# Nanobody design against a polymerase beta nucleotidyltransferase domain

The target is a bacterial polymerase beta nucleotidyltransferase domain-containing protein.

Target sequence: MSSFADQRKKRLRTELDRLVERLVALYQPERVIVFGSLAHDQVGDWSDLDIAVIKQTNLPFLDRLLEVSLLVKPKVAADIVVYTPQEYKDMKQDGGSFVDEIERGRVVYDAERASVA

Starting nanobody, numbered sequentially along the chain: QVQLQESGGGLVQAGGSLRLSCAASGRTGSIAAMGWFRQAPGKEREFVTAIEWDTGSPNYADSVKGRFTISRDNAKNTAYLQMNSLKPEDTAVYYCAGVVSRSTSGPKFRTYWGQGTQVTVSS

Modelled complex:
Amino acid sequence: MSSFADQRKKRLRTELDRLVERLVALYQPERVIVFGSLAHDQVGDWSDLDIAVIKQTNLPFLDRLLEVSLLVKPKVAADIVVYTPQEYKDMKQDGGSFVDEIERGRVVYDAERASVA
Amino acid sequence: QVQLQESGGGLVQAGGSLRLSCAASGRTGSIAAMGWFRQAPGKEREFVTAIEWDTGSPNYADSVKGRFTISRDNAKNTAYLQMNSLKPEDTAVYYCAGVVSRSTSGPKFRTYWGQGTQVTVSS
């Protein structure tokens, strides 16, 4: 029988694929980035999904989180944040441990690359 | 690790009132927002209302403005939805949602959902 961590990793990867598919279809983000433990293959028994979504929007920050949760309806524990392209650009210029963690993540969707292909 | 305990649903005649409650418990950290969504039979889940926790600033779907009021009790980690002048169109399963801050070193947020509470408005 696989360890709980191995089963958790499979569940998180399956859920990530589902979330990205729904985000692309229903939300049309500019970019989706997975970060944290799944991005570095460091999944433990209690690891969660960490997802940053880059999307142009006029909604206040917290309203974006509720909207995305409605659209994707996560089936596992997931931390989802949504930044506009300008907000994310500013975060990268300002620096900090949180944006550095996102930057070490894995881009799993990029609308610019998908549209150019 | 956060549970949302919902209560207050039921059957009511048109024009009546109900009050829903949603209490957050467990490893909550700091609550950032709470709100309600609803799903009527055969329809997609839709936004009803939310309240920003620190400010108490509410936001309402147009269909419920003037009839529904959201409030919160910080000490009990509980949001309340007062639903007045209920219409048969308000019949739905109402789902509480909460946004919780989870990070000491950055803005990580987790959204939690309750299991839903049936509200039925008869004509």

Every structure and every effect on binding described here is a computational prediction, not a measurement.

## CDR1 and CDR2 at the target helix

Q: What does p.Ala33Lys do in the binder's CDR1 loop?

A: It is computed to be favorable and gives the current lead. The starting nanobody cannot be placed reliably on the target, whereas Lys33 now lies against target Leu62 and Leu66 and forms a salt bridge with Asp63. Lysine plausibly suits this helix by offering a hydrocarbon stem to the leucines and a positive tip to the acid.

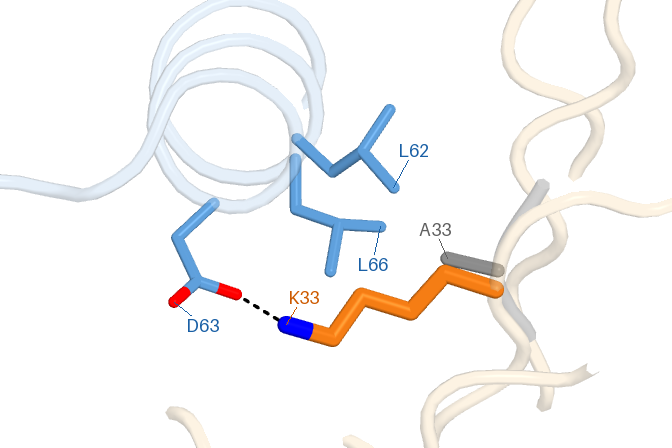
The p.Ala33Lys site, with the old side chain in gray, the new one in orange, and target Leu62, Asp63 and Leu66 in blue. Only one of the repeated predictions is pictured each time, with dashes for its possible hydrogen bonds; the description keeps to bonds found in a majority of the models.

Q: How does a charge reversal in CDR2, p.Glu52Lys, fare?

A: The computed effect is neutral, so Glu52 stays. The glutamate only grazes target Leu62, and lysine finds no lasting partner, which suggests a peripheral position. Binder Trp113 loses its packing against target Ser69 at no evident cost.

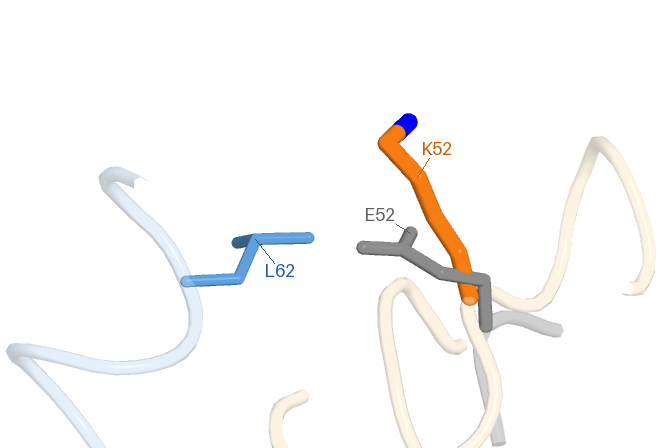
The p.Glu52Lys site with target Leu62.

## Around target Leu62 and Phe98

Q: What happens when p.Ala32Phe in CDR1 accompanies p.Lys108Asn in CDR3?

A: The pair is computed to be strongly unfavorable and is dropped. Beforehand, binder Ala32 rests on target Leu62, while binder Lys108 forms salt bridges with target Asp50 and Glu101 and leans on Phe98. Afterward, no reliable binding arrangement emerges. Crowding at 32 or lost charge at 108 could be responsible, but this step cannot separate them.

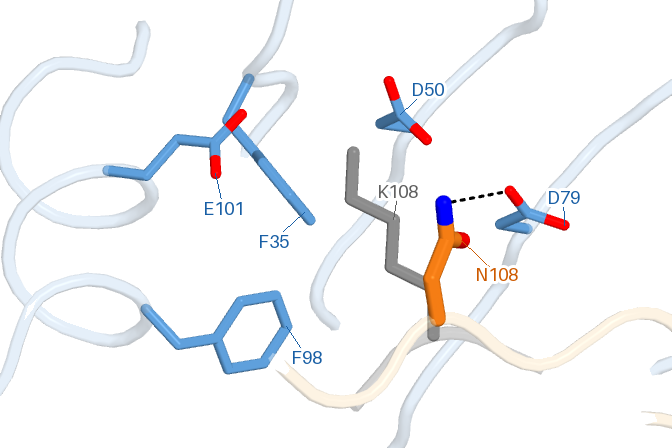
The p.Lys108Asn site with target Phe35, Asp50, Asp79, Phe98 and Glu101.

Q: What is the effect of p.Pro107Arg in CDR3?

A: Computed to be favorable, it joins Lys33 in the current lead. Proline and arginine both sit against target Phe98, so the contacts do not explain the gain. A freer backbone or extra positive charge near an acidic surface may contribute.

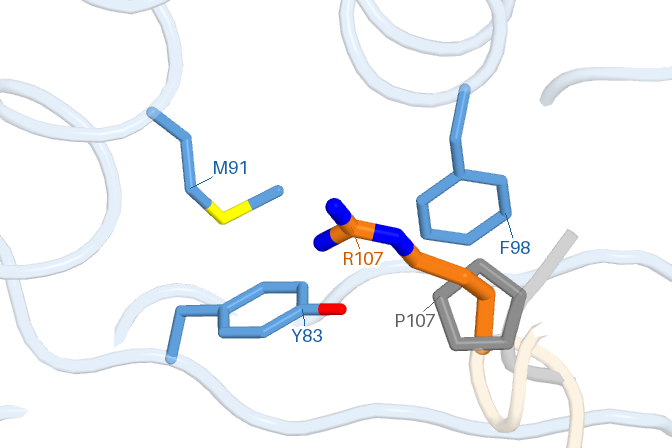
The p.Pro107Arg site with target Tyr83, Met91 and Phe98.

Q: How does the binder respond to p.Ala32Ile?

A: This step is computed to be highly unfavorable, and alanine remains. Isoleucine still meets target Leu62, but binder Lys33 leaves target Leu66, and binder Trp113 stops packing against target Ser69. The larger, branched side chain may push the nanobody out of position.

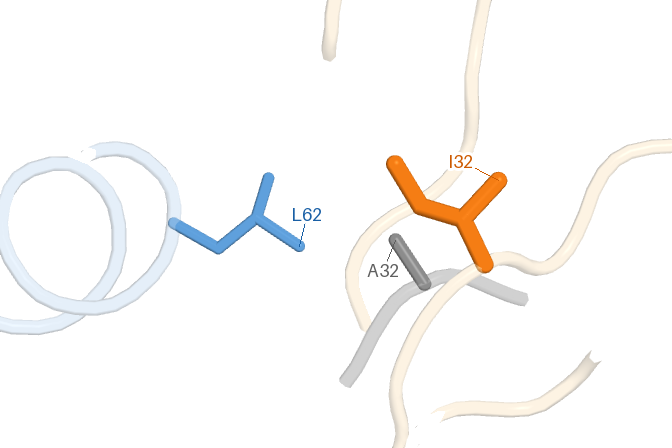
The p.Ala32Ile site with target Leu62.

## Around target Asp63 and Leu66

Q: What follows from p.Lys33Asn?

A: The change is computed to be unfavorable, so lysine stays. Asparagine keeps contact with target Leu62 but misses Leu66, and a hydrogen bond replaces the salt bridge to Asp63. Elsewhere, binder Asn59 gains a hydrogen bond to that aspartate, while binder Phe109 loses its backbone hydrogen bond with target Ile80. A short, neutral side chain seems unable to do both of lysine's jobs.

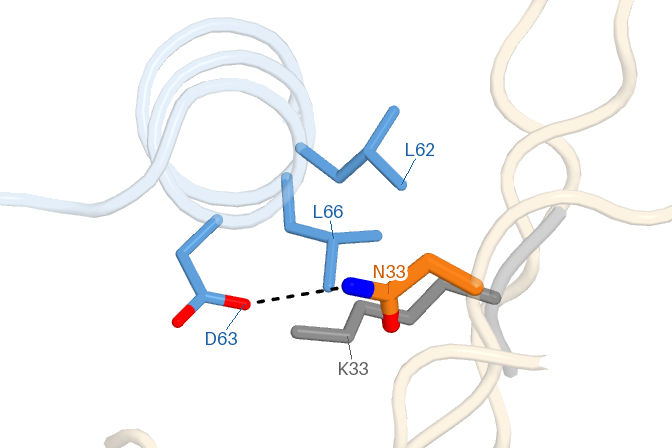
The p.Lys33Asn site with target Leu62, Asp63 and Leu66.

Q: And p.Lys33Arg, which keeps the positive charge?

A: It too is computed to be unfavorable and is set aside. Arginine retains the salt bridge and lies against target Leu62 and Asp63, but loses Leu66. The backbone bond between binder Phe109 and target Ile80 also goes. Charge alone appears insufficient here.

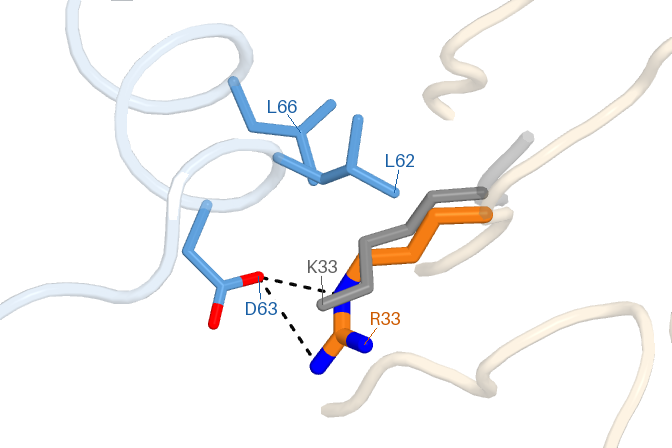
The p.Lys33Arg site with target Leu62, Asp63 and Leu66.

Q: What does p.Ala97Asn do at the base of CDR3?

A: The computed result is strongly unfavorable, leaving Ala97 in place. Alanine only brushes target Leu66, whereas asparagine presses against it. Binder Lys33 loses that leucine, and binder Phe109 loses its backbone bond to target Ile80. A larger polar group beside a hydrophobic residue may disrupt better contacts nearby.

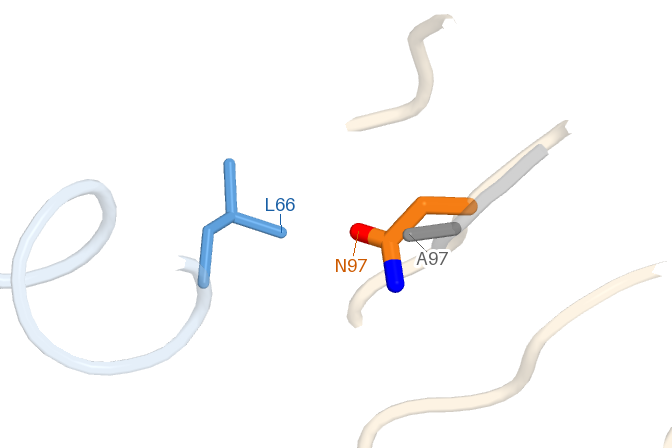
The p.Ala97Asn site with target Leu66.

## CDR3 between the target's strands and helices

Q: How do p.Lys108Arg and p.Phe109Leu perform together?

A: They are computed to be very unfavorable, and neither is kept. Arg108 retains the salt bridge to target Asp50 and adds one to Glu101, but gives up Phe98. Leu109 holds target Phe61 and Leu65, yet loses Leu62 and the backbone bond to Ile80. Binder Arg102 also stops packing against target Asp79. Lost packing may outweigh the added salt bridge, though neither substitution can be blamed alone.

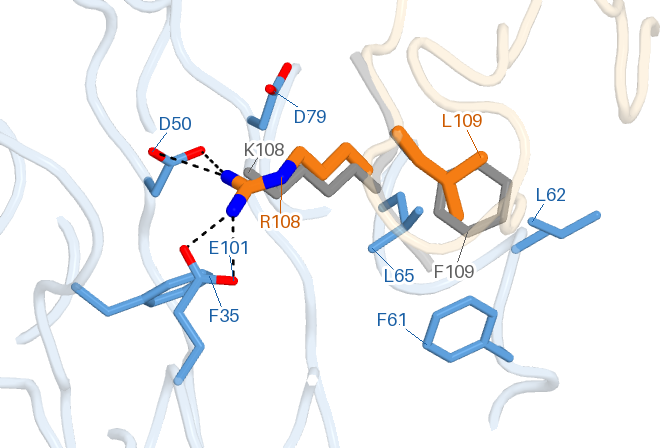
The p.Lys108Arg and p.Phe109Leu sites with target Phe35, Asp50, Phe61, Leu62, Leu65, Asp79 and Glu101.

Q: What about p.Phe109Tyr?

A: Tyrosine is computed to make little difference, and the current lead keeps phenylalanine. Both residues nestle against target Phe61, Leu62 and Leu65 and make the backbone bond with Ile80. This hydrophobic patch apparently accepts either aromatic ring, gaining nothing from the hydroxyl.

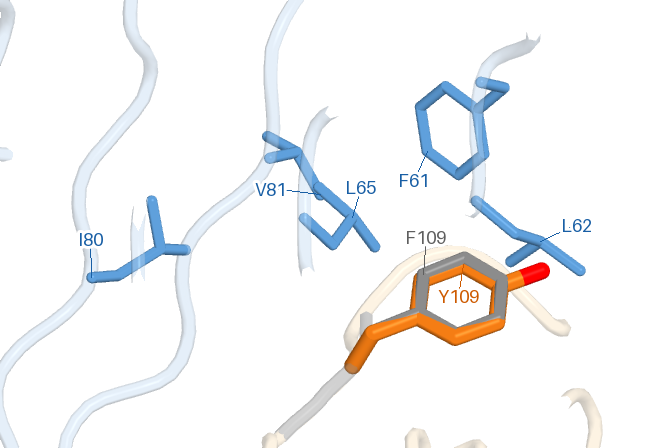
The p.Phe109Tyr site with target Phe61, Leu62, Leu65, Ile80 and Val81.

Q: What comes of combining p.Pro58Ala in CDR2 with p.Thr111Val in CDR3?

A: The combination is computed to be favorable, and both enter the current lead. Binder position 58 has no stable target contact before or after. Val111 keeps threonine's contact with target Ser69 and adds Leu65, plausibly because a methyl suits leucine better than a hydroxyl does. Credit cannot be assigned to either substitution, and the gain comes even though binder Phe109 loses its backbone bond to target Ile80.

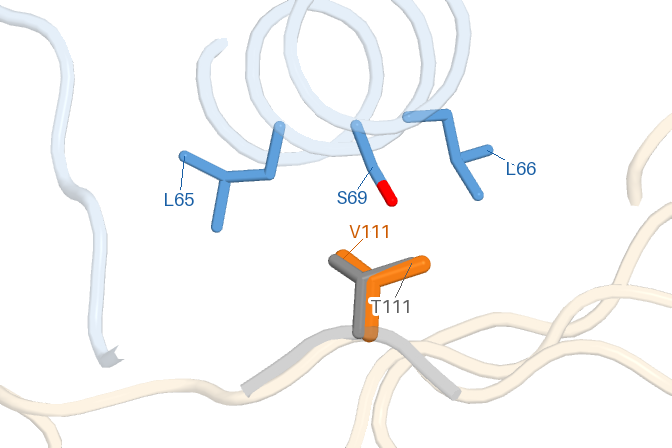
The p.Thr111Val site with target Leu65, Leu66 and Ser69.

## The target's acidic patch and helical surfaces

Q: What does p.Arg102Tyr change in CDR3?

A: Its computed effect is unfavorable, so Arg102 remains. Arginine forms salt bridges with target Asp48 and Asp79 and lies against the latter. Tyrosine preserves that packing but offers only a hydrogen bond to Asp79, suggesting that these acids prefer a positive partner.

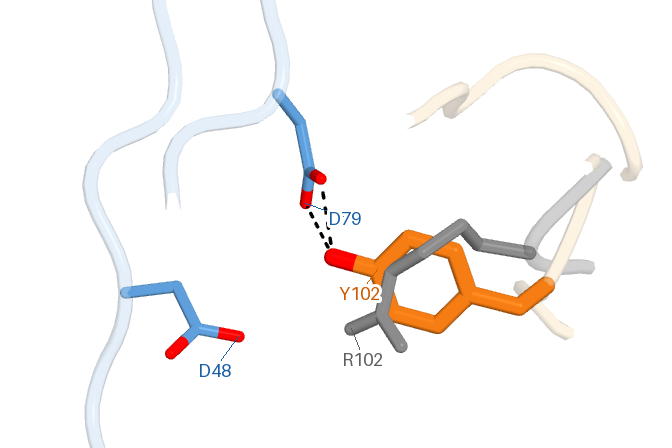
The p.Arg102Tyr site with target Asp48 and Asp79.

Q: How does p.Lys33Arg fare in the updated lead?

A: Again it is computed to be unfavorable, and lysine is retained. Arginine keeps target Leu62 and the Asp63 salt bridge but once more misses Leu66. Binder Ala32 loses target Leu62, while binder Arg110 gains target Ala78. The repeat supports the inference that reaching Leu66 is part of lysine's advantage.

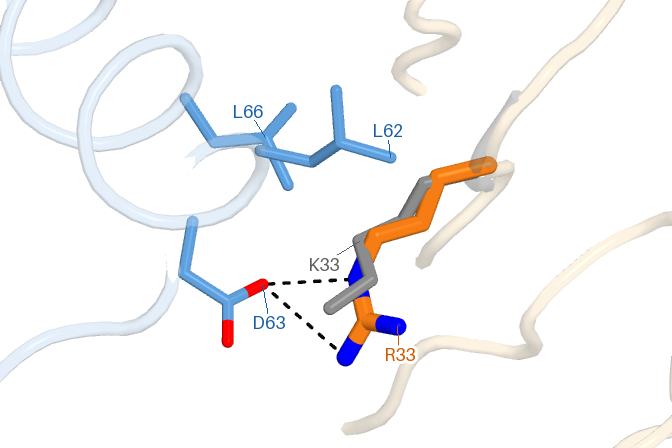
The p.Lys33Arg site with target Leu62, Asp63 and Leu66.

Q: What happens with p.Ala50Pro in CDR2 plus p.Arg110Phe in CDR3?

A: Computed to be strongly unfavorable, the pair is discarded. Pro50 skims target Leu66, as alanine does, and also Asp63. Phe110 keeps target Ala77 but trades arginine's salt bridges with Asp48 and Asp79 for packing against Asp48 and Ala78. Binder Arg102 loses its salt bridges too, and binder Ala32 leaves target Leu62. New contacts from binder Lys108 and Phe109 to target Asp79 do not compensate. Lost charge pairing is a likely cause, although proline could also distort the backbone.

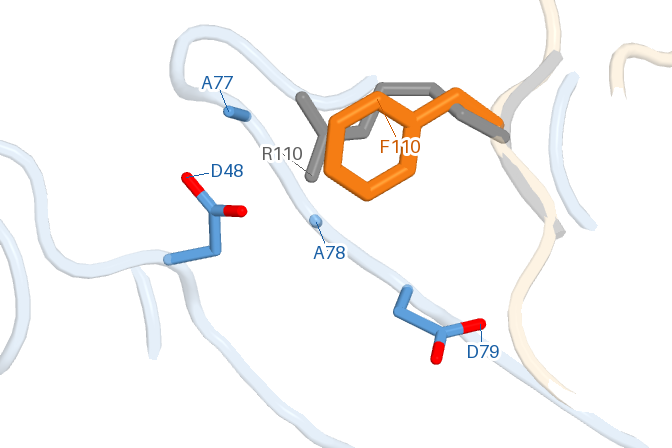
The p.Arg110Phe site with target Asp48, Ala77, Ala78 and Asp79.

Q: What is the joint effect of p.Val99Ala and p.Arg107Leu in CDR3?

A: This step is computed to be unfavorable, and the current lead stands. Ala99 scarcely reaches target Leu66, which valine packs against, while Leu107 meets target Phe98 as arginine does. Binder Lys33 loses that leucine as binder Val111 gains it. Thinner packing at 99 or lost charge at 107 could explain the decline.

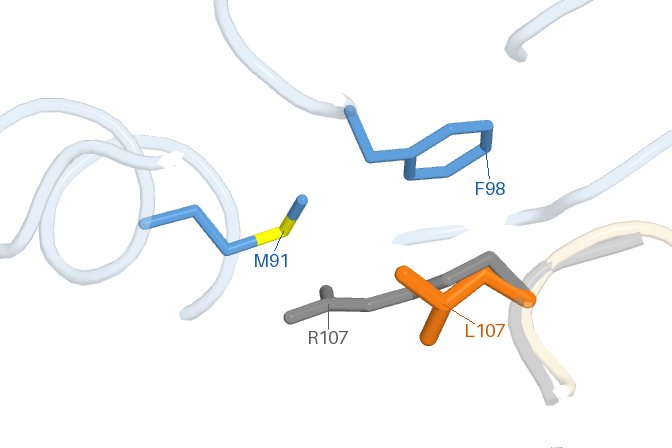
The p.Arg107Leu site with target Met91 and Phe98.

Q: What does p.Arg110His do on its own?

A: Histidine is computed to be highly unfavorable, so arginine stays. It touches target Ala77, Ala78 and Asp79, and forms hydrogen bonds with Asp79 and the Ala78 backbone, but the salt bridges to Asp48 and Asp79 disappear. Histidine is mostly uncharged at neutral pH, so this isolated change points to a need for positive charge here.

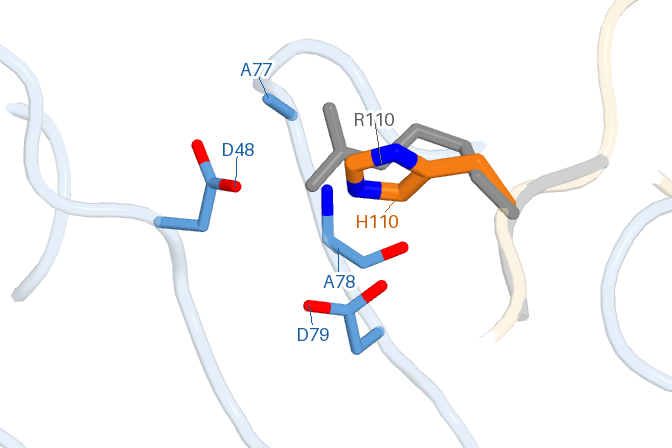
The p.Arg110His site with target Asp48, Ala77, Ala78 and Asp79.

## The whole interface

The best design carries p.Ala33Lys, p.Pro58Ala, p.Pro107Arg and p.Thr111Val. It is computed to be far more favorable than the start, with a confidently predicted interface.

Final sequence: QVQLQESGGGLVQAGGSLRLSCAASGRTGSIAKMGWFRQAPGKEREFVTAIEWDTGSANYADSVKGRFTISRDNAKNTAYLQMNSLKPEDTAVYYCAGVVSRSTSGRKFRVYWGQGTQVTVSS

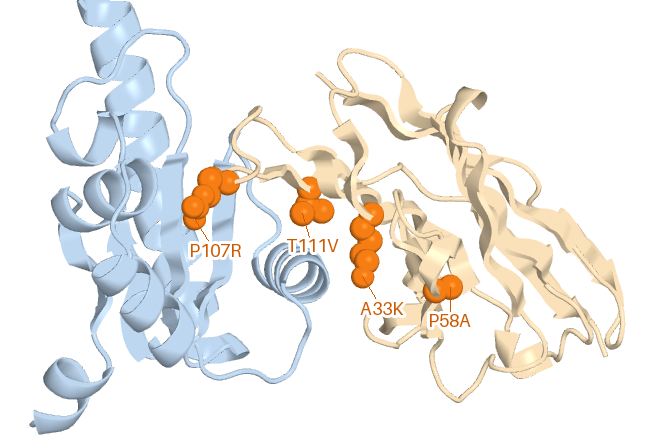
The final complex, with the target in pale blue, the binder in pale orange and side chains that differ from the start as orange spheres.

Along the target helix from Phe61 to Leu70, the predictions favor close hydrophobic packing, with an aromatic ring at binder position 109 and valines at 99 and 111, although the valines are compared only in paired steps. Binder framework residues Phe37, Arg45 and Trp113, never varied, cover target Leu70. At binder position 33, lysine is preferred, apparently because it reaches both target Asp63 and Leu66.

Toward the target's acids, the predictions favor a positive CDR3. Binder Arg102 and Arg110 pair with target Asp48 and Asp79, and binder Lys108 pairs with target Asp50 while joining binder Arg107 against target Phe98. The predictions disfavor bulk at binder position 32, asparagine at 97, arginine or asparagine at 33, and trading the salt bridges at 102 or 110 for neutral contacts.